# Side-chain changes in an antibody Fv against a bacterial lactoylglutathione lyase family enzyme

The Fv covered one face of a helix, a long adjoining loop and the nearby strands of its target, a bacterial catechol 2,3-dioxygenase-like lactoylglutathione lyase family enzyme. This surface mixed lysines and arginines with acidic and nonpolar side chains. All structures and binding outcomes described here were computed, and none was tested experimentally.

Target sequence: MKLARVILFTGQIEAMSKFYGDVLGLKKIVTNETGWQEFAAGGARIALHSGPSSPGRKGPKIVFHAKDVAALRETLVARGASFGKVRQGEMFCLCDGKDPDGNPIQLSDR

Starting design: VH: EVQLVQSGAEVKKPGSSVKVSCKASGYTFDDDVMHWVRQAPGQGLEWIGEIDVESDETWYNQKFKDRATLTVDKSTSTAYMELSSLRSEDTAVYYCARESFGSTPEEVSNIWGQGTLVTVSS VL: DIQMTQSPSSVSASVGDRVTITCKASQGISKYLAWYQQKPGKSPKLLIYAAHYLQSGVPSRFSDSGSGTDFTLTISSLQPEDFATYFCQQDYSTPSTFGGGTKVEIK

Co-folded model of the target and the binder:
């Protein structure tokens, strides 16, 4: 069984598309379908679907792996992302952020 | 009105423990980070650690990781900081502080409790 | 850990004066610096976050500058309510660390 995609419903598909494509740098997968946009995320996809958004408070949280969390955070924040401080644990580090709809996201080296 | 109200001052003996409470009101006690910071008399501020209110995940200053315990009770909107094996050097005012970020870098909220004096003496 | 060195430790000033406080980080922290005001017997109050984001209700006479390691807080025209201690804080990575503080006193 493989994860094919995660679908995010959004009332602002243009802003969300710019975030995942331009700000996060995920490769846009061209489709000819109104109200739908996909992005490559390793072996799976993040998809945006037109509709009312309902961001969870705890989750689901989308975690992007980064070898250097601090360096990637600095790059993404310079492009307009909202990420908090790097939290350094003994075995890993991470930082939490949000997309334009308020969906929780994270950068992590674990 | 967003407020953090802390428990009252405490006098403790060396080797004992203290548990300071921090009750939040005027906002939804979720999706926040609660920080704990102390200030010894006439000294600067020292970060003890923080807790993610929603997930209960904790991050400690290495100096305190073996003695400090941060917890939250969502049903009462209250955060707690417990410090064990107290020494005279732990005499300080202990603050809780809420930090919340919005969807953009310019959306930040930072509110502090009134402080709790903990005095450690024989 | 990132050391935050703040100067001066105190300054005597009169109402209407321009006051400048500096803060230096031991390594690059980009723009992840916050400025706090603390009045005697009170908790700290956030003035400026992430260098340049003035908090709601904070007077426009407060401003900052800097990036990387060297930061300044400026009070353009000191008011009676501005006599307090000011702290910088790096919010770049854990453990979060603070400068030693600058006490602004009445001359």
């Amino acid at each position: 069984m493989k994860l094919a995609r995660v679908i995010l419903f959004t009332g602002q598909i243009e802003a969300m598309s710019k975030f995942y494509g331009d700000v996060l740098g995920l490769k846009k997968i061209v489709t000819n379908e109104t109200g739908w946009q996909e992005f490559a995320a390793g072996g799976a996809r993040i998809a945006l679907h037109s509709g009312p958004s309902s961001p969870g408070r705890k989750g689901p949280k989308i975690v992007f792996h980064a070898k250097d969390v601090a360096a990637l955070r600095e790059t993404l924040v310079a492009r307009g992302a909202s990420f908090g401080k790097v939290r350094q644990g003994e075995m890993f580090c991470l930082c939490d952020g949000k997309d334009p709809d308020g969906n929780p996201i994270q950068l992590s080296d674990r | 009105e967003v407020q953090l109200v802390q428990s009252g001052a405490e006098v403790k003996k060396p080797g004992s423990s203290v548990k300071v409470s921090c009750k939040a009101s005027g906002y939804t006690f979720d999706d926040d980070v609660m920080h704990w910071v102390r200030q010894a008399p006439g000294q600067g501020l020292e970060w003890i650690g923080e807790i993610d209110v929603e997930s209960d995940e904790t991050w400690y200053n290495q100096k305190f990781k073996d003695r400090a315990t941060l917890t939250v009770d969502k049903s009462t909107s209250t955060a707690y900081m417990e410090l064990s094996s107290l020494r005279s050097e732990d005499t300080a005012v202990y603050y809780c502080a809420r930090e919340s970020f919005g969807s953009t870098p310019e959306e930040v909220s930072n509110i502090w409790g009134q402080g709790t004096l903990v005095t450690v003496s024989s | 850990d990132i050391q935050m060195t703040q100067s001066p430790s105190s300054v005597s000033a009169s109402v209407g004066d321009r006051v400048t406080i500096t803060c230096k980080a031991s390594q690059g922290i980009s723009k992840y610096l916050a400025w706090y005001q603390q009045k005697p017997g009170k908790s700290p109050k956030l003035l400026i976050y992430a260098a340049h984001y003035l908090q709601s209700g904070v007077p426009s006479r407060f401003s900052d500058s800097g990036s990387g390691t060297d930061f300044t807080l400026t009070i353009s025209s000191l008011q009676p309510e501005d006599f307090a201690t000011y702290f910088c804080q790096q919010d770049y990575s854990t453990p979060s660390t603070f400068g030693g503080g600058t006490k602004v006193e009445i001359k």

Residues are numbered sequentially along each chain, and those labelled heavy or light belong to the binder.

## 1. Heavy Trp59→Glu

The heavy Trp59→Glu substitution was predicted to reduce affinity sharply. In CDR-H2, the tryptophan had rested against target Arg87, Gln88, Gly89, Phe92 and Leu94, whereas glutamate gave no reliable model of the complex. A small, charged side chain was presumably a poor replacement for the broad indole on this partly nonpolar patch.

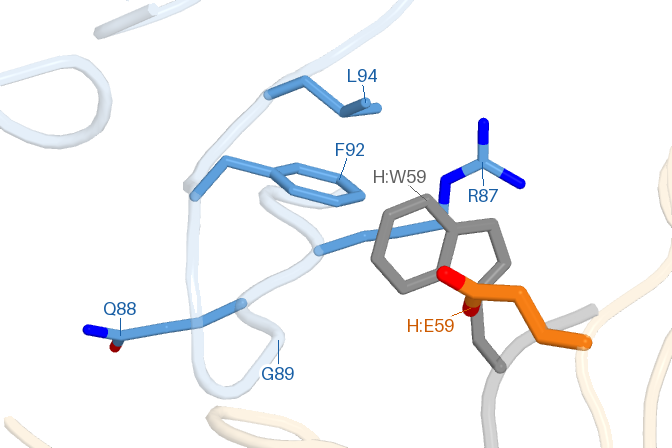
Heavy Trp59→Glu, with the old side chain in gray, the new one in orange and target Arg87, Gln88, Gly89, Phe92 and Leu94 in blue. Each close-up shows one of several predicted models, with close polar atoms joined by dashes; some don't hold up in repeat predictions, and the text doesn't count them.

## 2. Light Ser93→Arg

Against the starting design, the light Ser93→Arg variant won on predicted affinity. The CDR-L3 serine had only grazed target Lys85 and Val86. Arginine packed against Val86 and hydrogen-bonded to target Gln88, so its longer reach probably helped.

Elsewhere, heavy Glu99 gained a salt bridge to target Lys85 and light Tyr32 engaged target Glu74, while heavy Ser103 lost its contacts with target Asp99 and Pro100, and light Tyr92 its bond to target Arg73. The change was carried forward.

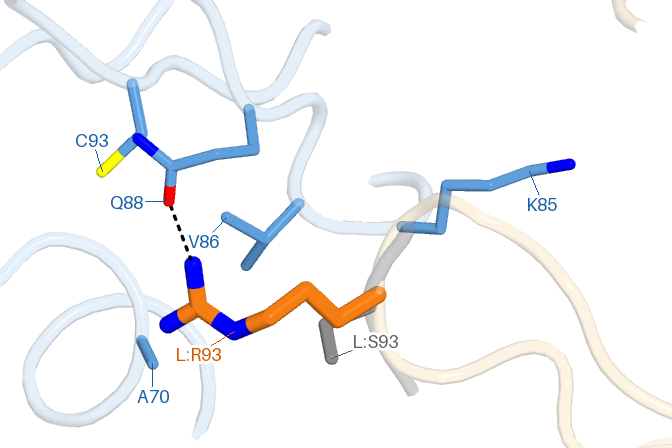
Light Ser93→Arg beside target Lys85, Val86 and Gln88.

## 3. Light Tyr32→Asn

Light Tyr32→Asn was expected to leave the Fv binding much less tightly. The CDR-L1 tyrosine had lain against target Arg73 and Glu74 and hydrogen-bonded to the latter. Asparagine made only a hydrogen bond to Arg73, and the bridge from heavy Glu99 to target Lys85 disappeared. A polar contact apparently could not replace a ring covering the helix.

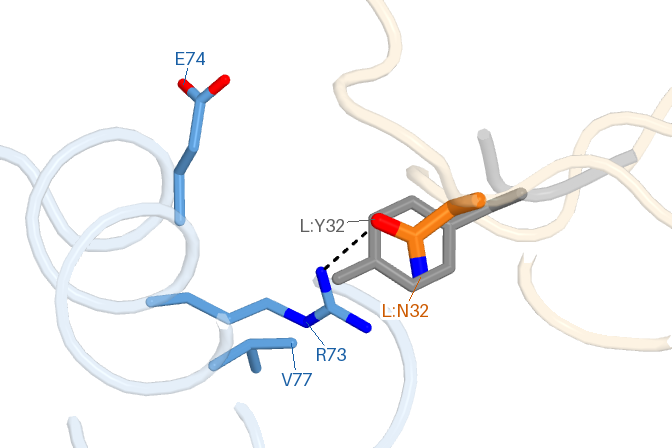
Light Tyr32→Asn beside target Arg73, Glu74 and Val77.

## 4. Heavy Glu50→Trp/Gly102→Tyr

The heavy Glu50→Trp/Gly102→Tyr substitutions greatly reduced computed affinity. Glu50 in CDR-H2 had formed salt bridges with target Lys85 and Arg87, while Gly102 in CDR-H3 had no consistent contact. The variant could not be placed on the target with confidence. Lost charge pairing or added bulk at either site could have been responsible.

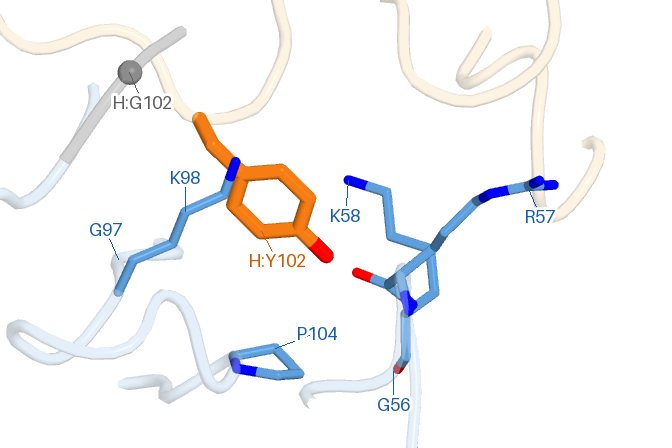
Heavy Gly102→Tyr, laid onto the earlier design's pose, near target Arg57, Lys58 and Lys98.

## 5. Heavy Asp30→Trp

Against the best design so far, the heavy Asp30→Trp variant roughly tied on predicted affinity and was not kept. The CDR-H1 aspartate had both packed against target Arg57 and formed a salt bridge with it. Tryptophan retained only the packing, which suggested that the bridge was dispensable.

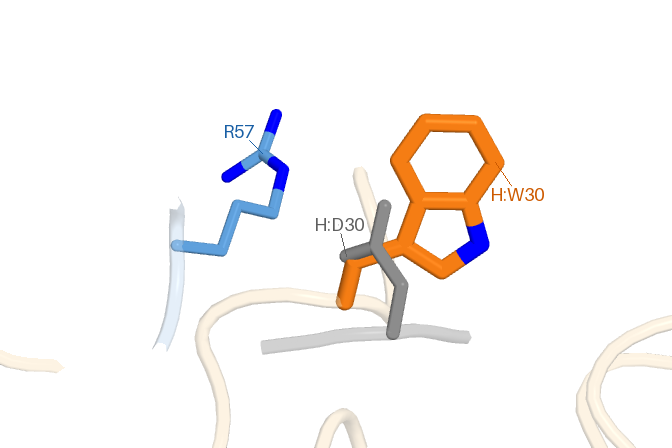
Heavy Asp30→Trp beside target Arg57.

## 6. Heavy Asp30→Gly

Heavy Asp30→Gly left the modelled Fv binding about as tightly. Glycine gave up both the packing and the salt bridge with target Arg57, implying that aspartate contributed little overall, as is common for ion pairs exposed to water. Aspartate stayed in place.

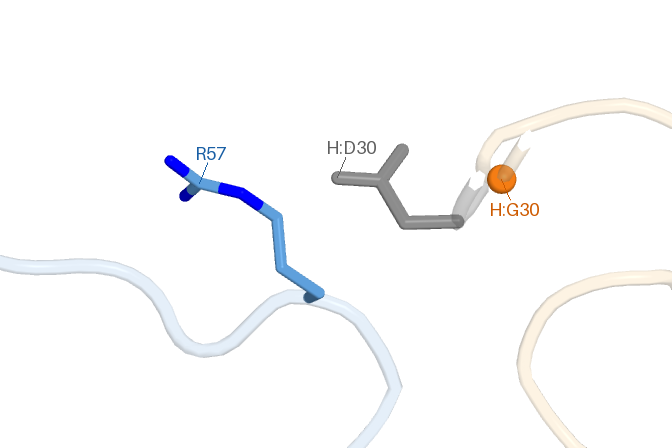
Heavy Asp30→Gly beside target Arg57.

## 7. Heavy Asp30→Thr/light Arg93→Gly

The heavy Asp30→Thr/light Arg93→Gly substitutions reduced predicted affinity. Threonine lost contact with target Arg57, and glycine merely brushed target Lys85 and Val86, without arginine's packing or its bond to target Gln88. Among other shifts, heavy Asp31 lost its bridge to target Lys98, and heavy Asp52 approached the like-charged target Asp96. Since heavy position 30 had tolerated very different residues, losing the arginine was the likelier cause, though it was not tested alone.

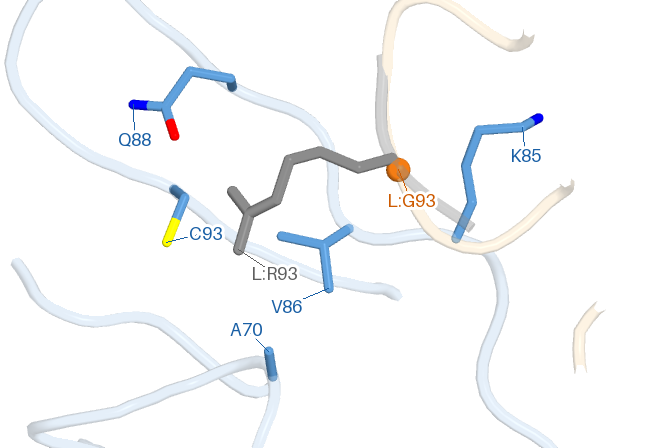
Light Arg93→Gly beside target Lys85, Val86 and Gln88.

## 8. Heavy Trp59→Asn

Against the best design so far, the heavy Trp59→Asn variant lost heavily on computed affinity. Tryptophan had covered target Arg87, Gln88, Phe92 and Leu94, and with asparagine no dependable binding mode emerged. Because a neutral residue fared as poorly as glutamate had, the missing ring seemed a better explanation than charge.

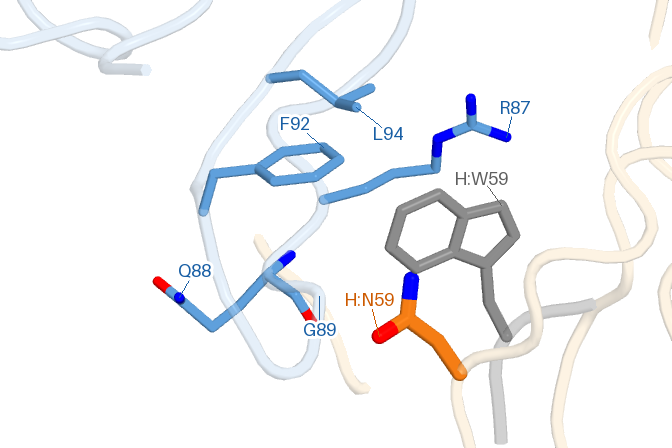
Heavy Trp59→Asn among target Arg87, Gln88, Phe92 and Leu94.

## 9. Light Asp91→Lys

Light Asp91→Lys was predicted to leave the Fv binding far less tightly. The CDR-L3 aspartate had sat against target Lys85 in a salt bridge, and the lysine variant had no well-defined bound position. Reversing the charge probably turned attraction into repulsion.

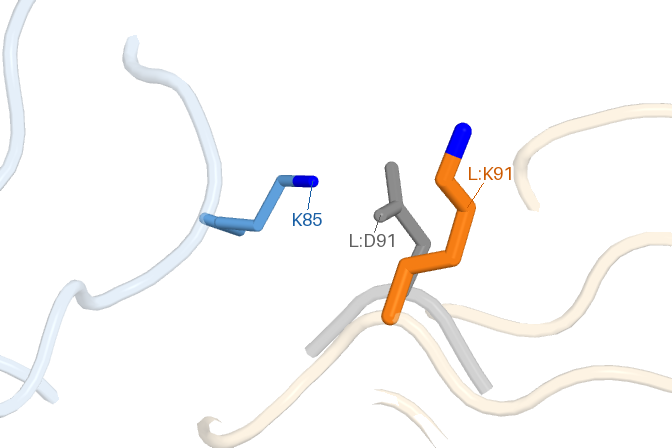
Light Asp91→Lys, laid onto the earlier design's pose, beside target Lys85.

## 10. Light Tyr32→Phe

The light Tyr32→Phe substitution enhanced predicted affinity and was carried forward. Phenylalanine gave up the hydrogen bond to target Glu74 but still lay against target Arg73 and Glu74, and now against Val77 as well. Together with the asparagine result, this suggested that the helix rewarded ring packing over hydrogen bonding at this position.

Heavy Ser103 also gained a backbone hydrogen bond with target Ser82, heavy Pro105 met target Ala81, and light Ser30 met target Glu74. The bridge from heavy Glu99 to target Lys85 was lost.

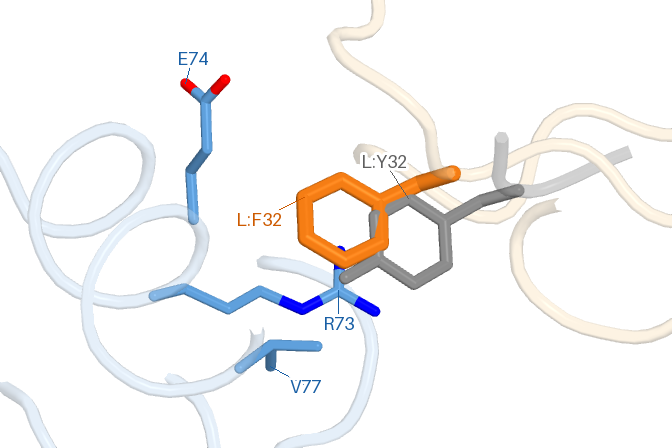
Light Tyr32→Phe beside target Arg73, Glu74 and Val77.

## 11. Heavy Asp30→Trp/Asp31→Gly

Against the best design so far, the heavy Asp30→Trp/Asp31→Gly variant won on modelled affinity, and both changes were kept. Asp30 by then had no lasting contact, whereas tryptophan packed against target Arg57. Glycine removed the salt bridge from Asp31 to target Lys98.

A more flexible CDR-H1 may have let the indole settle against the arginine. However, tryptophan alone had tied in an earlier background and Gly31 was never tested alone, so neither could be credited separately.

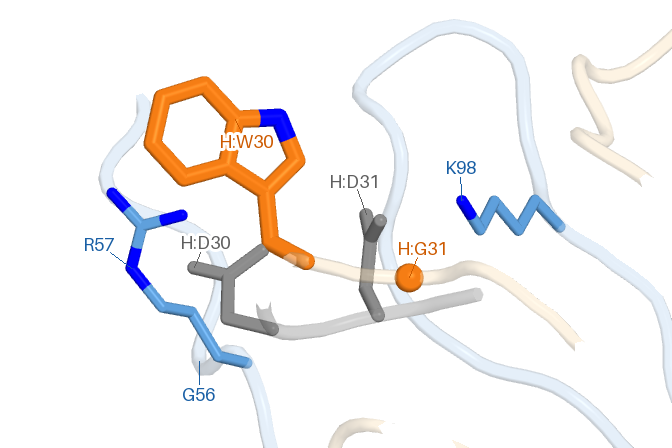
Heavy Asp30→Trp/Asp31→Gly near target Gly56, Arg57 and Lys98.

## 12. Heavy Pro105→Arg

Heavy Pro105→Arg was expected to leave the Fv binding about as tightly. The CDR-H3 proline had rested on target Ala81. Arginine lay against target Val77 and Gly80 and formed hydrogen bonds with the target backbone at Val77, Ala78 and Gly80. The contacts did not explain why this brought no gain, and proline was retained.

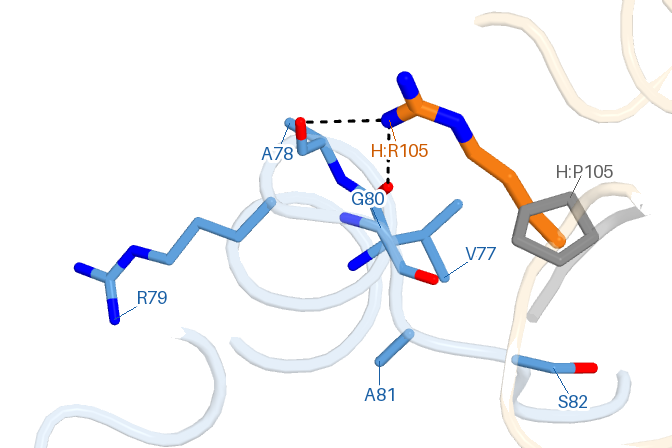
Heavy Pro105→Arg along target Val77 to Ser82.

## 13. Heavy Glu50→Lys

The heavy Glu50→Lys substitution severely reduced predicted affinity. Glutamate had paired with target Lys85 and Arg87, whereas lysine yielded no trustworthy complex, probably because it brought a positive charge to two others. Loss of the same acid may also have contributed in variant 4.

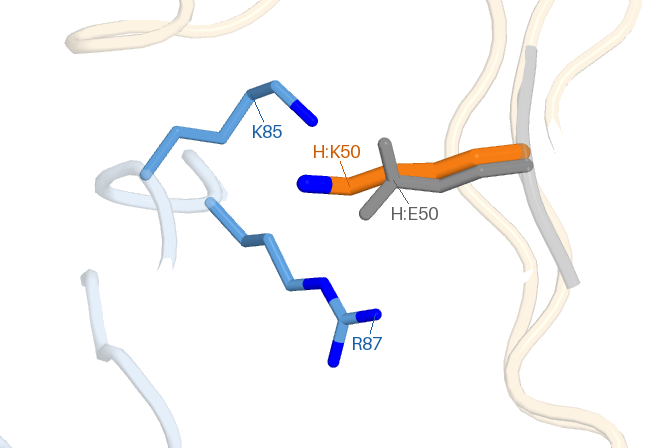
Heavy Glu50→Lys, laid onto the earlier design's pose, beside target Lys85 and Arg87.

## 14. Heavy Trp59→Glu/Thr104→Ser

Against the best design so far, the heavy Trp59→Glu/Thr104→Ser variant lost by a wide margin on computed affinity. Tryptophan had spanned target Arg87, Gln88, Phe92 and Leu94, while the CDR-H3 threonine only skimmed target Gly80, Ala81 and Ser82. The variant's placement was uncertain. Trp59→Glu alone had behaved similarly in the starting design and was the probable cause.

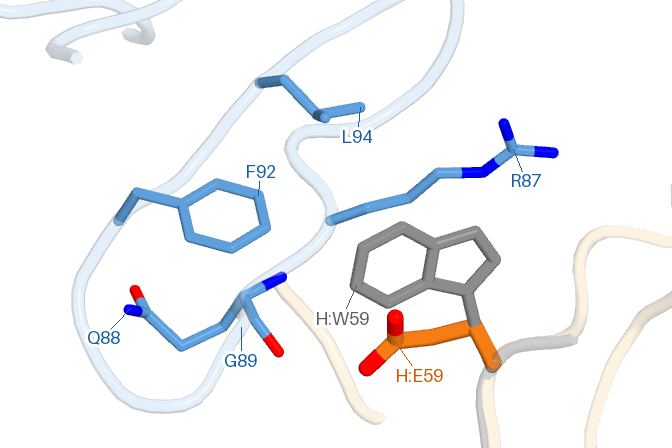
Heavy Trp59→Glu, laid onto the earlier design's pose, among target Arg87, Gln88, Phe92 and Leu94.

## 15. Heavy Trp59→Asn

Heavy Trp59→Asn, made in the updated background, left the modelled Fv binding much less tightly. Without the indole over target Arg87, Gln88, Phe92 and Leu94, there was again no convincing complex. The changes since adopted in CDR-L1 and CDR-H1 evidently could not compensate.

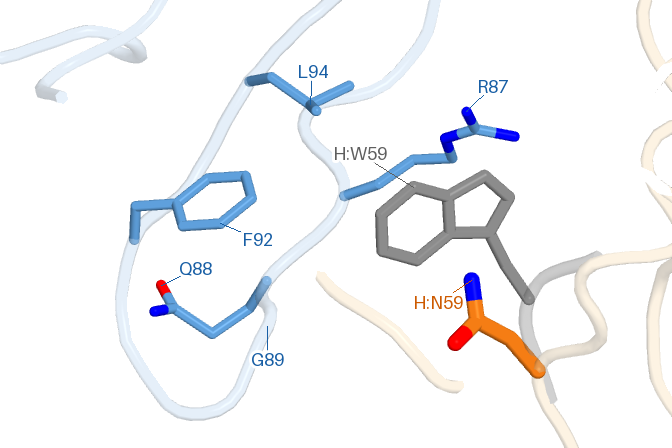
Heavy Trp59→Asn with target Arg87, Gln88, Gly89, Phe92 and Leu94.

## 16. Heavy Glu54→Trp/light Asp91→Ala

The heavy Glu54→Trp/light Asp91→Ala substitutions were predicted to reduce affinity. In CDR-H2, tryptophan kept glutamate's contact with target Arg57 and added target Lys58. Alanine preserved a backbone hydrogen bond to target Arg73 but lost the packing and salt bridge with target Lys85. That loss plausibly outweighed any new packing, although the changes were not separated.

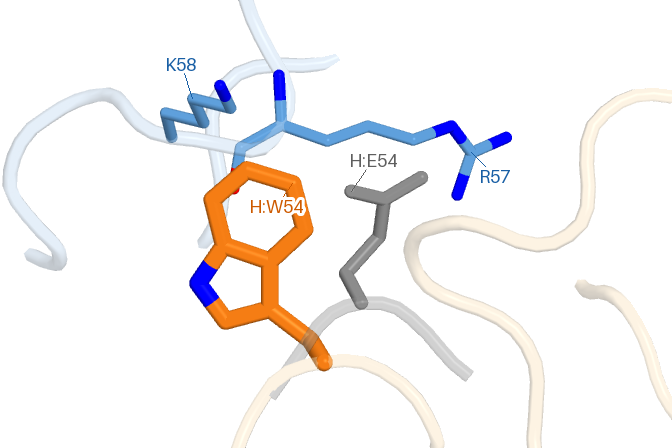
Heavy Glu54→Trp beside target Arg57 and Lys58.

## 17. Light Tyr49→Phe

Against the best design so far, the light Tyr49→Phe variant was about level on predicted affinity and was not adopted. This framework tyrosine had made only glancing contact with target Phe83, and phenylalanine made none that persisted. The hydroxyl apparently mattered little.

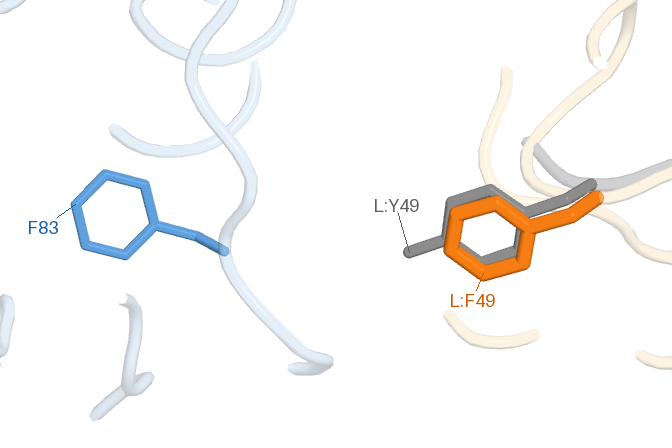
Light Tyr49→Phe near target Phe83.

## Final design and the target's preferences

The best design overall combined heavy Asp30→Trp/Asp31→Gly with light Tyr32→Phe/Ser93→Arg. It was predicted to bind far better than the starting design, through a confidently modelled interface.

Final design: VH: EVQLVQSGAEVKKPGSSVKVSCKASGYTFWGDVMHWVRQAPGQGLEWIGEIDVESDETWYNQKFKDRATLTVDKSTSTAYMELSSLRSEDTAVYYCARESFGSTPEEVSNIWGQGTLVTVSS VL: DIQMTQSPSSVSASVGDRVTITCKASQGISKFLAWYQQKPGKSPKLLIYAAHYLQSGVPSRFSDSGSGTDFTLTISSLQPEDFATYFCQQDYRTPSTFGGGTKVEIK

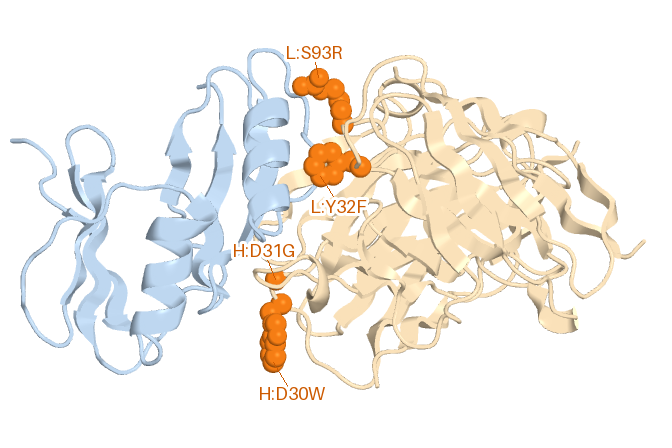
The final complex, with the target in pale blue, the binder in pale orange and the side chains that differ from the start as orange spheres.

The predictions favored an interface built around the target loop from Lys85 to Gln88. Heavy position 59 called for a large aromatic ring over target Arg87, Gln88, Phe92 and Leu94. Acids suited heavy position 50, facing target Lys85 and Arg87, and light position 91, facing Lys85. At light position 93, a long arginine against target Val86 was preferred, flanked by backbone hydrogen bonds from light Tyr92 and Thr94. On the target helix, light position 32 did best with phenylalanine's nonpolar ring.

Heavy Trp30 and Gly31 were favored as a pair, while single changes at heavy positions 30 and 105 and light position 49 made little difference. The predictions argued against small polar residues at heavy position 59 or light position 32, a short side chain at light position 93, and removing or, above all, reversing the negative charges facing target Lys85 and Arg87.